Nanobody variants against nucleoid-structuring protein H-NS

The target is nucleoid-structuring protein H-NS from Cytophagales.

Target sequence: MKKRNLKFPLTRSLTVMLFVLLAMGACKSKKKVVEAAPEPVPVEEPAPQSEPEPQPSAEEVAVGKLENYFNAVANASNVQGANNTIREALGMFSNQNTPVLIVIHEESGTKDYDEPTTIERYLNYLKDTKKNLNFISDIRMDGSGKVTELELRRR

Starting nanobody, numbered sequentially like the target: QVQLVESGGGLVQAGGSLRLSCAASGFNFIILLVNWFRRAPGKEREFVAAIMLSEGITFYTDSVQGRFTISRDHAKNTVSLQMNSLRPEDTAVYYCAAYVKGTGRIRKYWGQGTRVTVSA

Folding the sequences together gives this model.
């Protein structure tokens, strides 16, 4: 697919947004442009909606926190510090066994995965290897704000 | 190459039980992880339960903990969701999704869904 670091920014925030224009302009020929009807395209309804602020979604906030935890675990100066950070990070998940899936290849929208693991095992893997080589490409959360599945990709 | 089919949905009164099944068919594959999701009318799909099959590790969303049990069925290529003490809020279309290892590749597959209606 495309490379995007954050799949979450506002993709769901349908707000709506709203846009513009267009004109299917075509070069016209040979006459001077004296008259331009301004209205071929209705400006998409702009007025009635107040614009939503660009606030990060709960998913974007969670991704940011988790990326910081992953970095902190991988870069911890000692095992006790890593273990404390792991304990904090696990609090973001519905369960220490929450699935973590790593995409290792994707072609034409079809993803190939590595063997599934759990968040607890993944955090310990970061502690043991001291290498934070993946980024979060998708996240699923439940209604209480806990993470229920995490998808990673190699940088 | 692999197909997932959910079954076991239906109409049941509050307090009742249903058992959903997610059956995988195909050739030469191993199921690694099964998730159940549900989508209530007008709502987004939400996670319900998961099982990692190699170790039998399970977990559940809070609203179903203690009422639902996900397990591997004796049929080996089937994962079931036993749903007890059903509530009207459990009304939804239930979907299974599985991560399946075939010849050298692990891919995600979805079932078509099975409808569960819990009446008051």
């Amino acid at each position: 697919m495309k490379k995007r670091n954050l799949k979450f920014p506002l993709t769901r925030s349908l707000t709506v947004m709203l846009f513009v224009l267009l004109a299917m302009g075509a070069c016209k020929s040979k006459k001077k442009v004296v008259e331009a009807a301004p209205e071929p395209v209705p400006v998409e309804e702009p007025a009635p909606q107040s614009e939503p602020e660009p606030q990060p979604s709960a998913e974007e906030v969670a991704v940011g926190k988790l990326e910081n935890y992953f970095n902190a675990v991988a870069n911890a100066s000692n095992v006790q510090g890593a273990n404390n950070t792991i304990r904090e990070a696990l609090g973001m998940f519905s369960n220490q066994n929450t699935p973590v899936l790593i995409v290792i290849h994707e072609e034409s929208g079809t993803k190939d995965y590595d063997e599934p693991t759990t968040i607890e095992r993944y955090l310990n893997y970061l502690k043991d290897t001291k290498k934070n080589l993946n980024f979060i490409s998708d996240i699923r959360m439940d209604g209480s704000g806990k993470v229920t599945e995490l998808e990673l990709r190699r940088r | 190459q692999v197909q997932l089919v959910e079954s076991g949905g239906g109409l049941v009164q509050a307090g009742g039980s249903l058992r959903l099944s997610c059956a995988a068919s195909g050739f030469n594959f191993i199921i690694l992880l099964v998730n159940w999701f549900r989508r209530a009318p007008g709502k987004e799909r939400e996670f319900v339960a998961a099982i990692m099959l190699s170790e039998g590790i399970t977990f559940y969303t809070d609203s179903v903990q203690g009422r639902f049990t996900i397990s591997r069925d004796h049929a080996k290529n089937t994962v079931s969701l036993q749903m007890n003490s059903l509530r009207p809020e459990d009304t939804a279309v239930y979907y299974c999704a599985a991560y399946v290892k075939g010849t050298g590749r692990i891919r995600k597959y979805w079932g078509q869904g099975t409808r569960v209606t819990v009446s008051a």

All structures and binding effects here are computed, with nothing measured by experiment.

1. Y99->D replaces a CDR3 tyrosine that rests on target L101 and Y113 and hydrogen-bonds to target E149. The mutation is predicted to strengthen binding, and this variant becomes the parent sequence. The aspartate retains the L101 contact, while E149 gives up its hydrogen bond with binder N35, packs against binder F37 and forms a salt bridge with binder R45. Removing the tyrosine may free E149 for these framework partners.

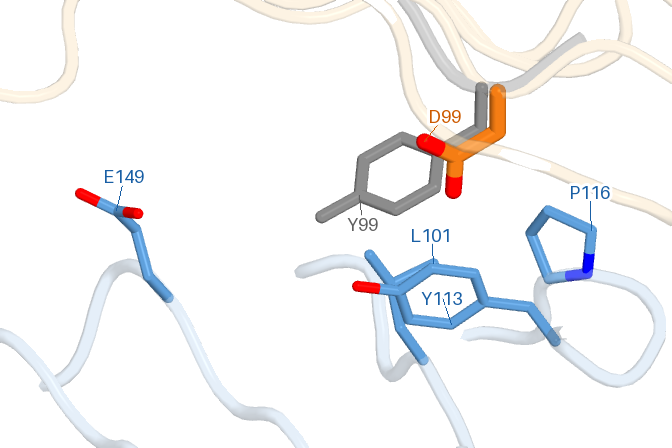
Y99->D near target L101, Y113 and E149, with the old side chain gray, the new one orange and target residues blue. Each close-up shows one of several predicted models, with close polar atoms joined by dashes; the discussion ignores those that don't recur across predictions.

2. M52->F changes a CDR2 methionine lying against target loop residues P116 and T117. Computed binding goes up, and the mutation is kept. Phenylalanine holds both contacts and also reaches target P99 and T118, probably because a flat ring covers this proline-bearing surface better than a flexible chain.

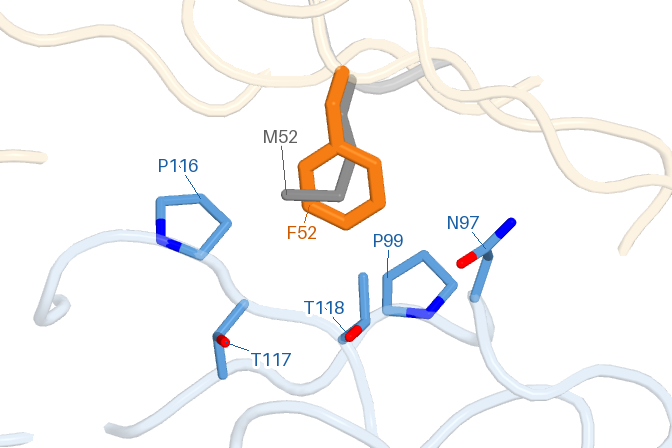
M52->F beside target P99, P116, T117 and T118.

3. S54->A + D99->W + K108->E alters a CDR2 serine with no lasting contact, the aspartate now touching target L101 and P116, and a CDR3 lysine on target L101 and Y113. The result is a predicted gain, and all three enter the parent sequence. Binder W99 spans L101, Y113 and P116, binder E108 hydrogen-bonds to Y113, and the alanine remains unengaged. Broader packing or the new bond could help, but this trial cannot separate them.

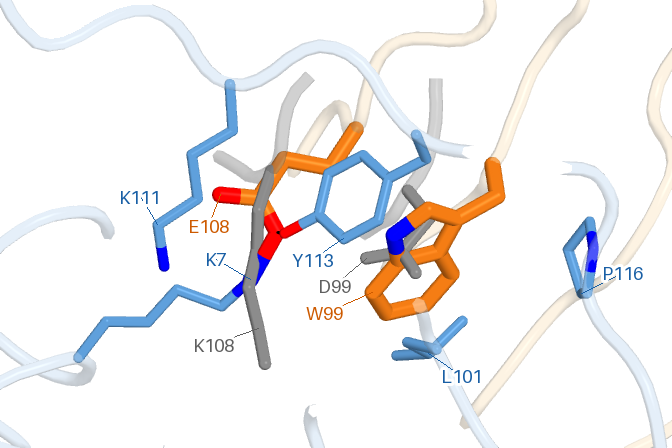
D99->W + K108->E with target L101, Y113 and P116.

4. L32->W + W99->F + R105->H involves a CDR1 leucine on target P116, the tryptophan on target L101, Y113 and P116, and a CDR3 arginine salt-bridged to target D112. The set is expected to reduce affinity and is dropped. Binder W32 adds target E115 and binder F99 keeps the tryptophan's partners, but the histidine merely packs against D112, and binder E108 leaves Y113. The lost polar interactions may explain the cost, though no mutation is isolated.

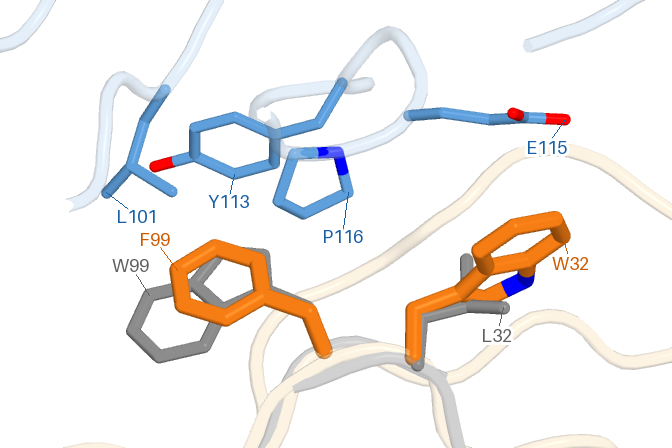
L32->W + W99->F near target L101, Y113, E115 and P116, with the old binder overlaid on the new pose.

5. F52->L + R105->N + I106->Y changes the ring on target P99 and P116 to T118, the arginine paired with target D112, and a CDR3 isoleucine. That isoleucine touches target Y113 and E115 and shares a backbone hydrogen bond with Y113. Computed binding falls steeply, so the parent sequence stands. The variant cannot be placed reliably on the target, leaving no contacts to explain the loss.

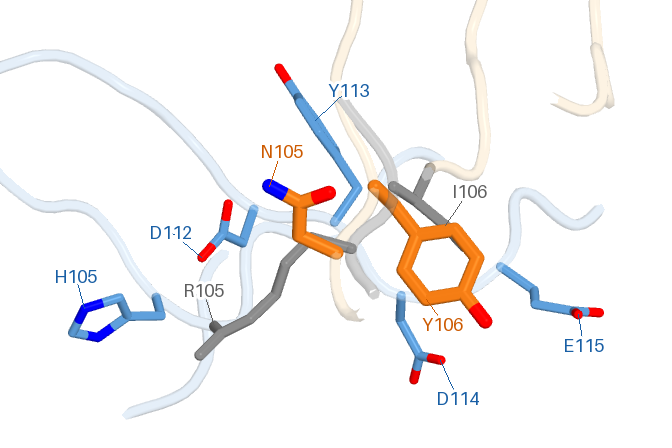
R105->N + I106->Y near target D112, Y113 and E115, with the variant overlaid on the parent sequence's pose.

6. E55->Y replaces the CDR2 glutamate that forms a salt bridge with R121, in a target helix. A large predicted loss follows, and the mutation is discarded. Tyrosine only grazes R121, the binder shifts, and its F37 and R45 lose their hold on target E149. The charge pair plausibly helps position the whole nanobody.

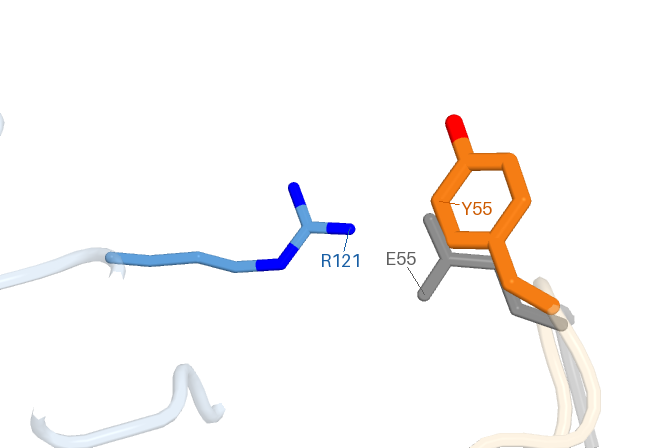
E55->Y beside target R121.

7. L32->Y + F59->Q + W99->D alters the leucine on target P116, a CDR2 ring lying across target N95, N97, T98, P99 and T148, and the tryptophan on target L101, Y113 and P116. The predicted effect is strongly negative, and none is kept. No dependable binding geometry emerges. Since aspartate was acceptable at binder position 99 earlier, suspicion leans toward the other mutations, but the cause is unresolved.

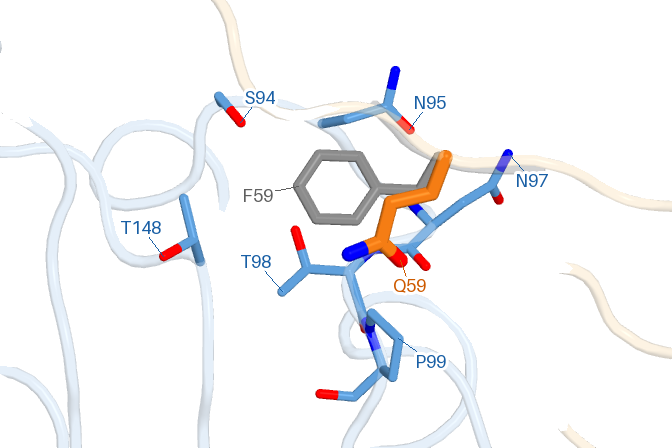
F59->Q near target N95, N97, P99 and T148, with the variant overlaid on the parent sequence's pose.

8. I106->F changes only the isoleucine that sits against target Y113 and E115 and pairs with the Y113 backbone. It is predicted to weaken binding greatly, so isoleucine stays. The modelled complex is too uncertain to yield contacts. An aromatic ring may not fit where the backbones meet, which would also be consistent with trial 5.

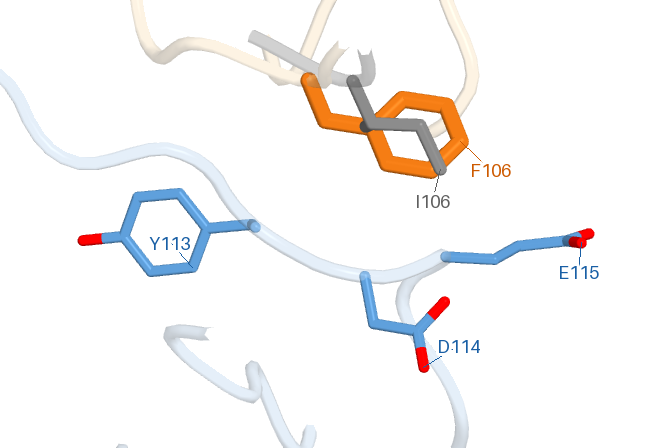
I106->F beside target Y113, D114 and E115.

9. W99->Q exchanges the tryptophan on target L101, Y113 and P116 for a smaller, polar residue. Computed binding is about level, and the parent sequence is retained. Glutamine reaches the same residues, although binder E108 loses its hydrogen bond to Y113. Neither that bond nor an aromatic ring here appears essential.

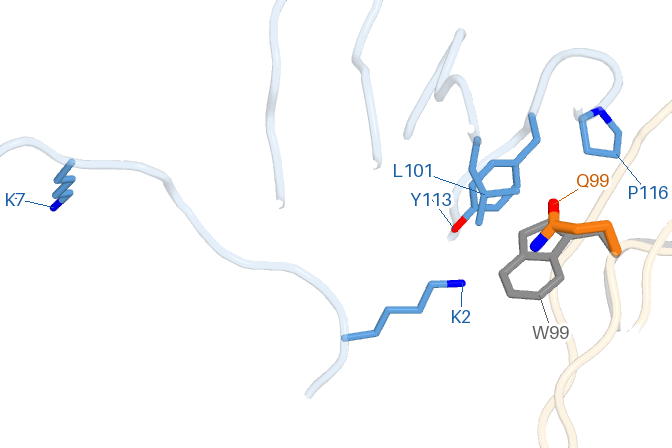
W99->Q with target L101, Y113 and P116.

10. W99->Y + V100->I + E108->K changes the same tryptophan, its neighbor with no stable contact, and the glutamate bonded to target Y113. Computed binding goes down, and the set is left behind. Tyrosine keeps the tryptophan's partners, isoleucine finds none, and lysine touches Y113 without the bond. Target E149 returns to binder N35 and parts from binder F37 and R45. This reverses the switch in trial 1, suggesting that the tyrosine promotes a poorer arrangement, though it is not tested alone here.

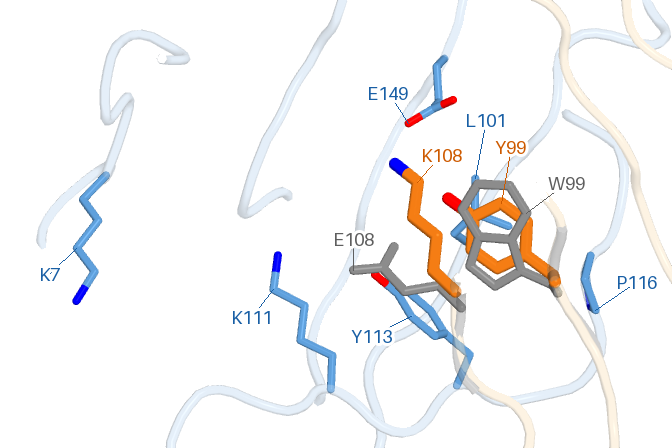
W99->Y + E108->K near target L101, Y113, P116 and E149.

11. F59->R puts a charge in place of the ring covering target N95, N97, T98, P99 and T148. It is expected to reduce affinity sharply and is not adopted. Arginine keeps most of that packing and hydrogen-bonds to target S94 and the T148 backbone, while binder F47 loses target E149. The new bonds probably fail to repay the cost of partly burying a charge.

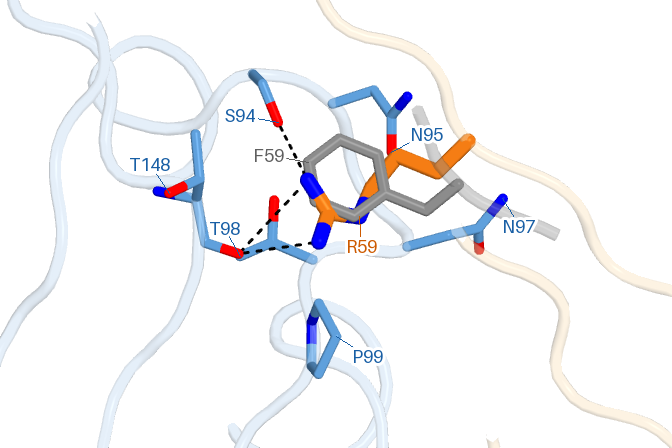
F59->R among target S94, N95, N97, T98, P99 and T148.

12. F52->Y + T58->V + E108->Y alters the ring on target P99 and P116 to T118, a CDR2 threonine brushing target N97, and the glutamate bonded to target Y113. The predicted loss is large, so the parent sequence carries on. Binder Y52 hydrogen-bonds to the target backbone at N97 and T117 but leaves P116, as does binder W99. The valine has no lasting contact, and binder Y108 touches Y113 without a bond. Uncovering P116 may contribute, though blame cannot be assigned to one mutation.

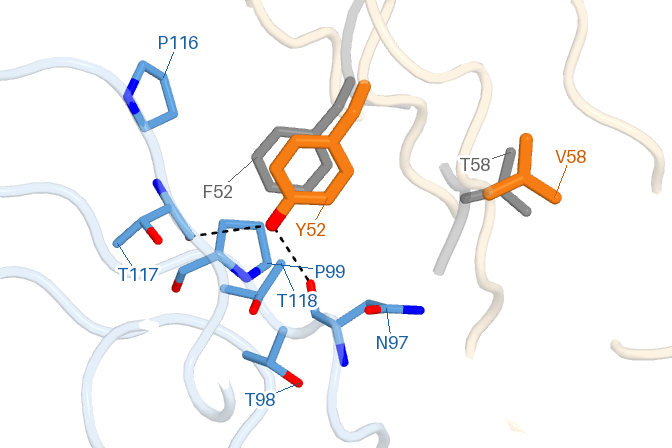
F52->Y + T58->V near target N97, P99, P116 and T117.

13. G56->D adds a side chain at a CDR2 position with no regular target contact. The predicted effect is neutral, and glycine is retained. Aspartate also finds no partner, which likely explains the tolerance.

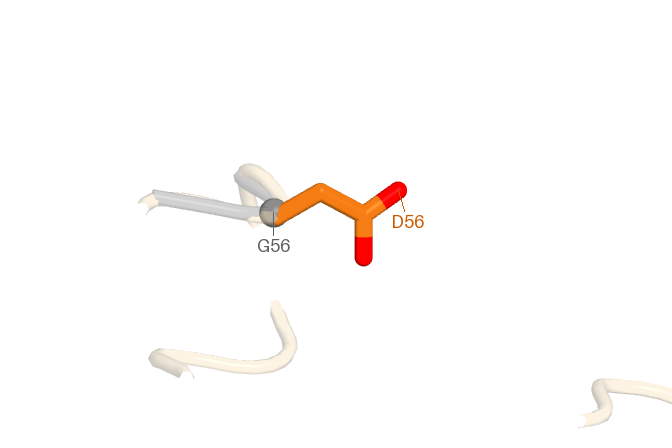
G56->D with the old binder overlaid on the new pose and no target residue near enough to draw.

14. E108->K reverses the charge of the residue that packs and hydrogen-bonds with target Y113. Expected affinity is essentially unchanged, and glutamate stays. Lysine keeps the packing without the bond, and binder L33 picks up target L101. Charge seems unimportant here, which points to the other mutations as the drivers in trials 3 and 10.

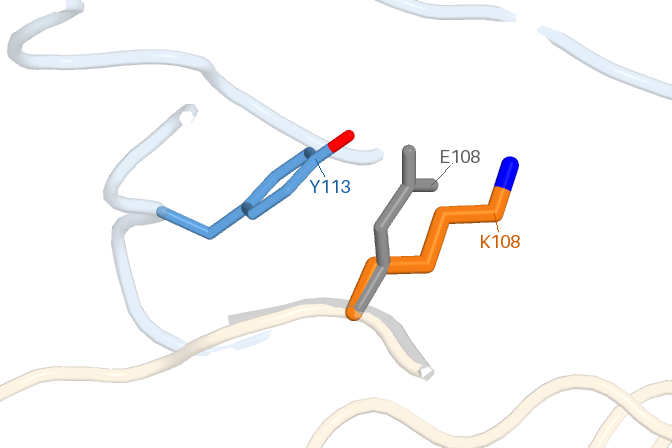
E108->K beside target Y113, with the old binder overlaid on the new pose.

15. N35->V replaces a CDR1 asparagine that only skims target P99. Computed binding hardly moves, leaving the parent sequence in place. Valine makes no consistent contact, so this position appears to contribute little in the current arrangement.

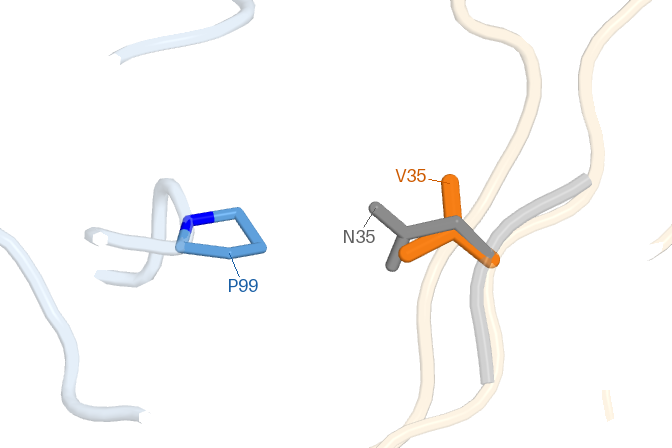
N35->V near target P99.

16. F52->W enlarges the ring resting on target P99, P116, T117 and T118. The mutation is predicted to weaken binding and is set aside. Tryptophan keeps those contacts and hydrogen-bonds to the backbone of target N97, but the binder moves. Its L33, F37 and R45 lose packing against target P116, E149 and R140 respectively, and its E108 approaches the similarly charged E149. The extra bulk seems to fit only at the expense of contacts elsewhere.

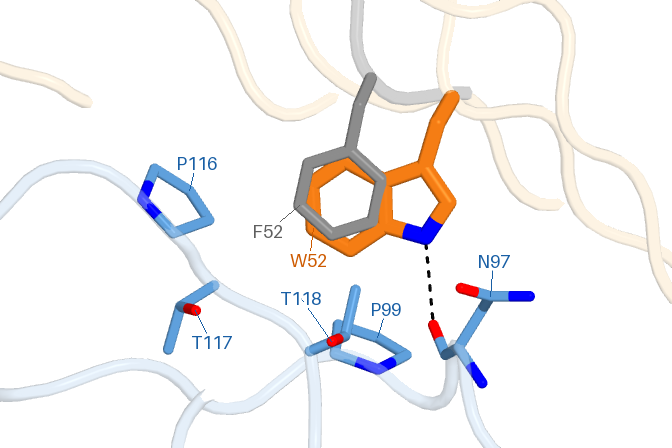
F52->W with target N97, P99, P116, T117 and T118.

17. E55->A trims the glutamate paired with target R121 to a methyl side chain. Computed binding drops markedly, and glutamate remains. Alanine has no stable contact, and binder F59 slips off target T148. With both a small and a large uncharged replacement faring poorly, the missing salt bridge is the likeliest cause.

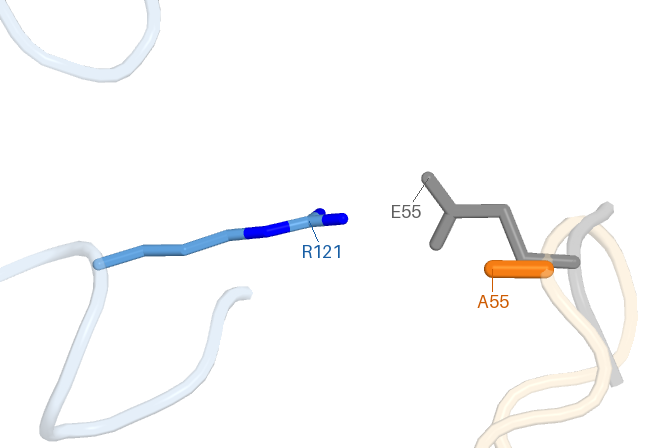
E55->A beside target R121.

The best design overall comes from trial 3. It differs from the start by M52->F + S54->A + Y99->W + K108->E and is predicted to bind far more strongly, with a confidently modelled interface.

Final sequence: QVQLVESGGGLVQAGGSLRLSCAASGFNFIILLVNWFRRAPGKEREFVAAIFLAEGITFYTDSVQGRFTISRDHAKNTVSLQMNSLRPEDTAVYYCAAWVKGTGRIREYWGQGTRVTVSA

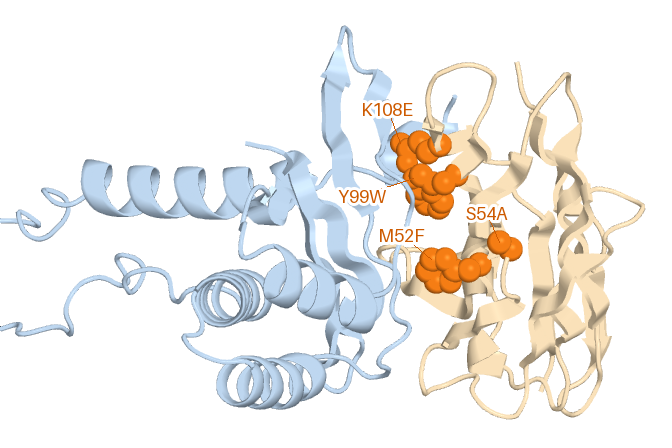
The whole final complex, with the target pale blue, the binder pale orange and side chains that differ from the start as orange spheres.

The predictions favor a binder with glutamate at 55 to pair with target R121, phenylalanine at 52 to cover target P99 and P116 to T118, and another phenylalanine at 59 across the target loop around N97. They also favor isoleucine at binder position 106, where the backbone pairs with target Y113. Salt bridges from binder R45 to target E149, and from binder R105 and R107 to target D112, accompany the best design, although none of these arginines is mutated alone.

At binder position 99, tryptophan and glutamine serve about equally against target L101, Y113 and P116, while tyrosine looks less suitable. Binder positions 35, 56 and 108 tolerate the single substitutions tried. The predictions argue against removing the binder's charge at 55, adding a positive one at 59, placing a ring at 106 or enlarging 52 to tryptophan. Around the target's prolines, they favor well-fitted nonpolar packing over extra hydrogen bonds.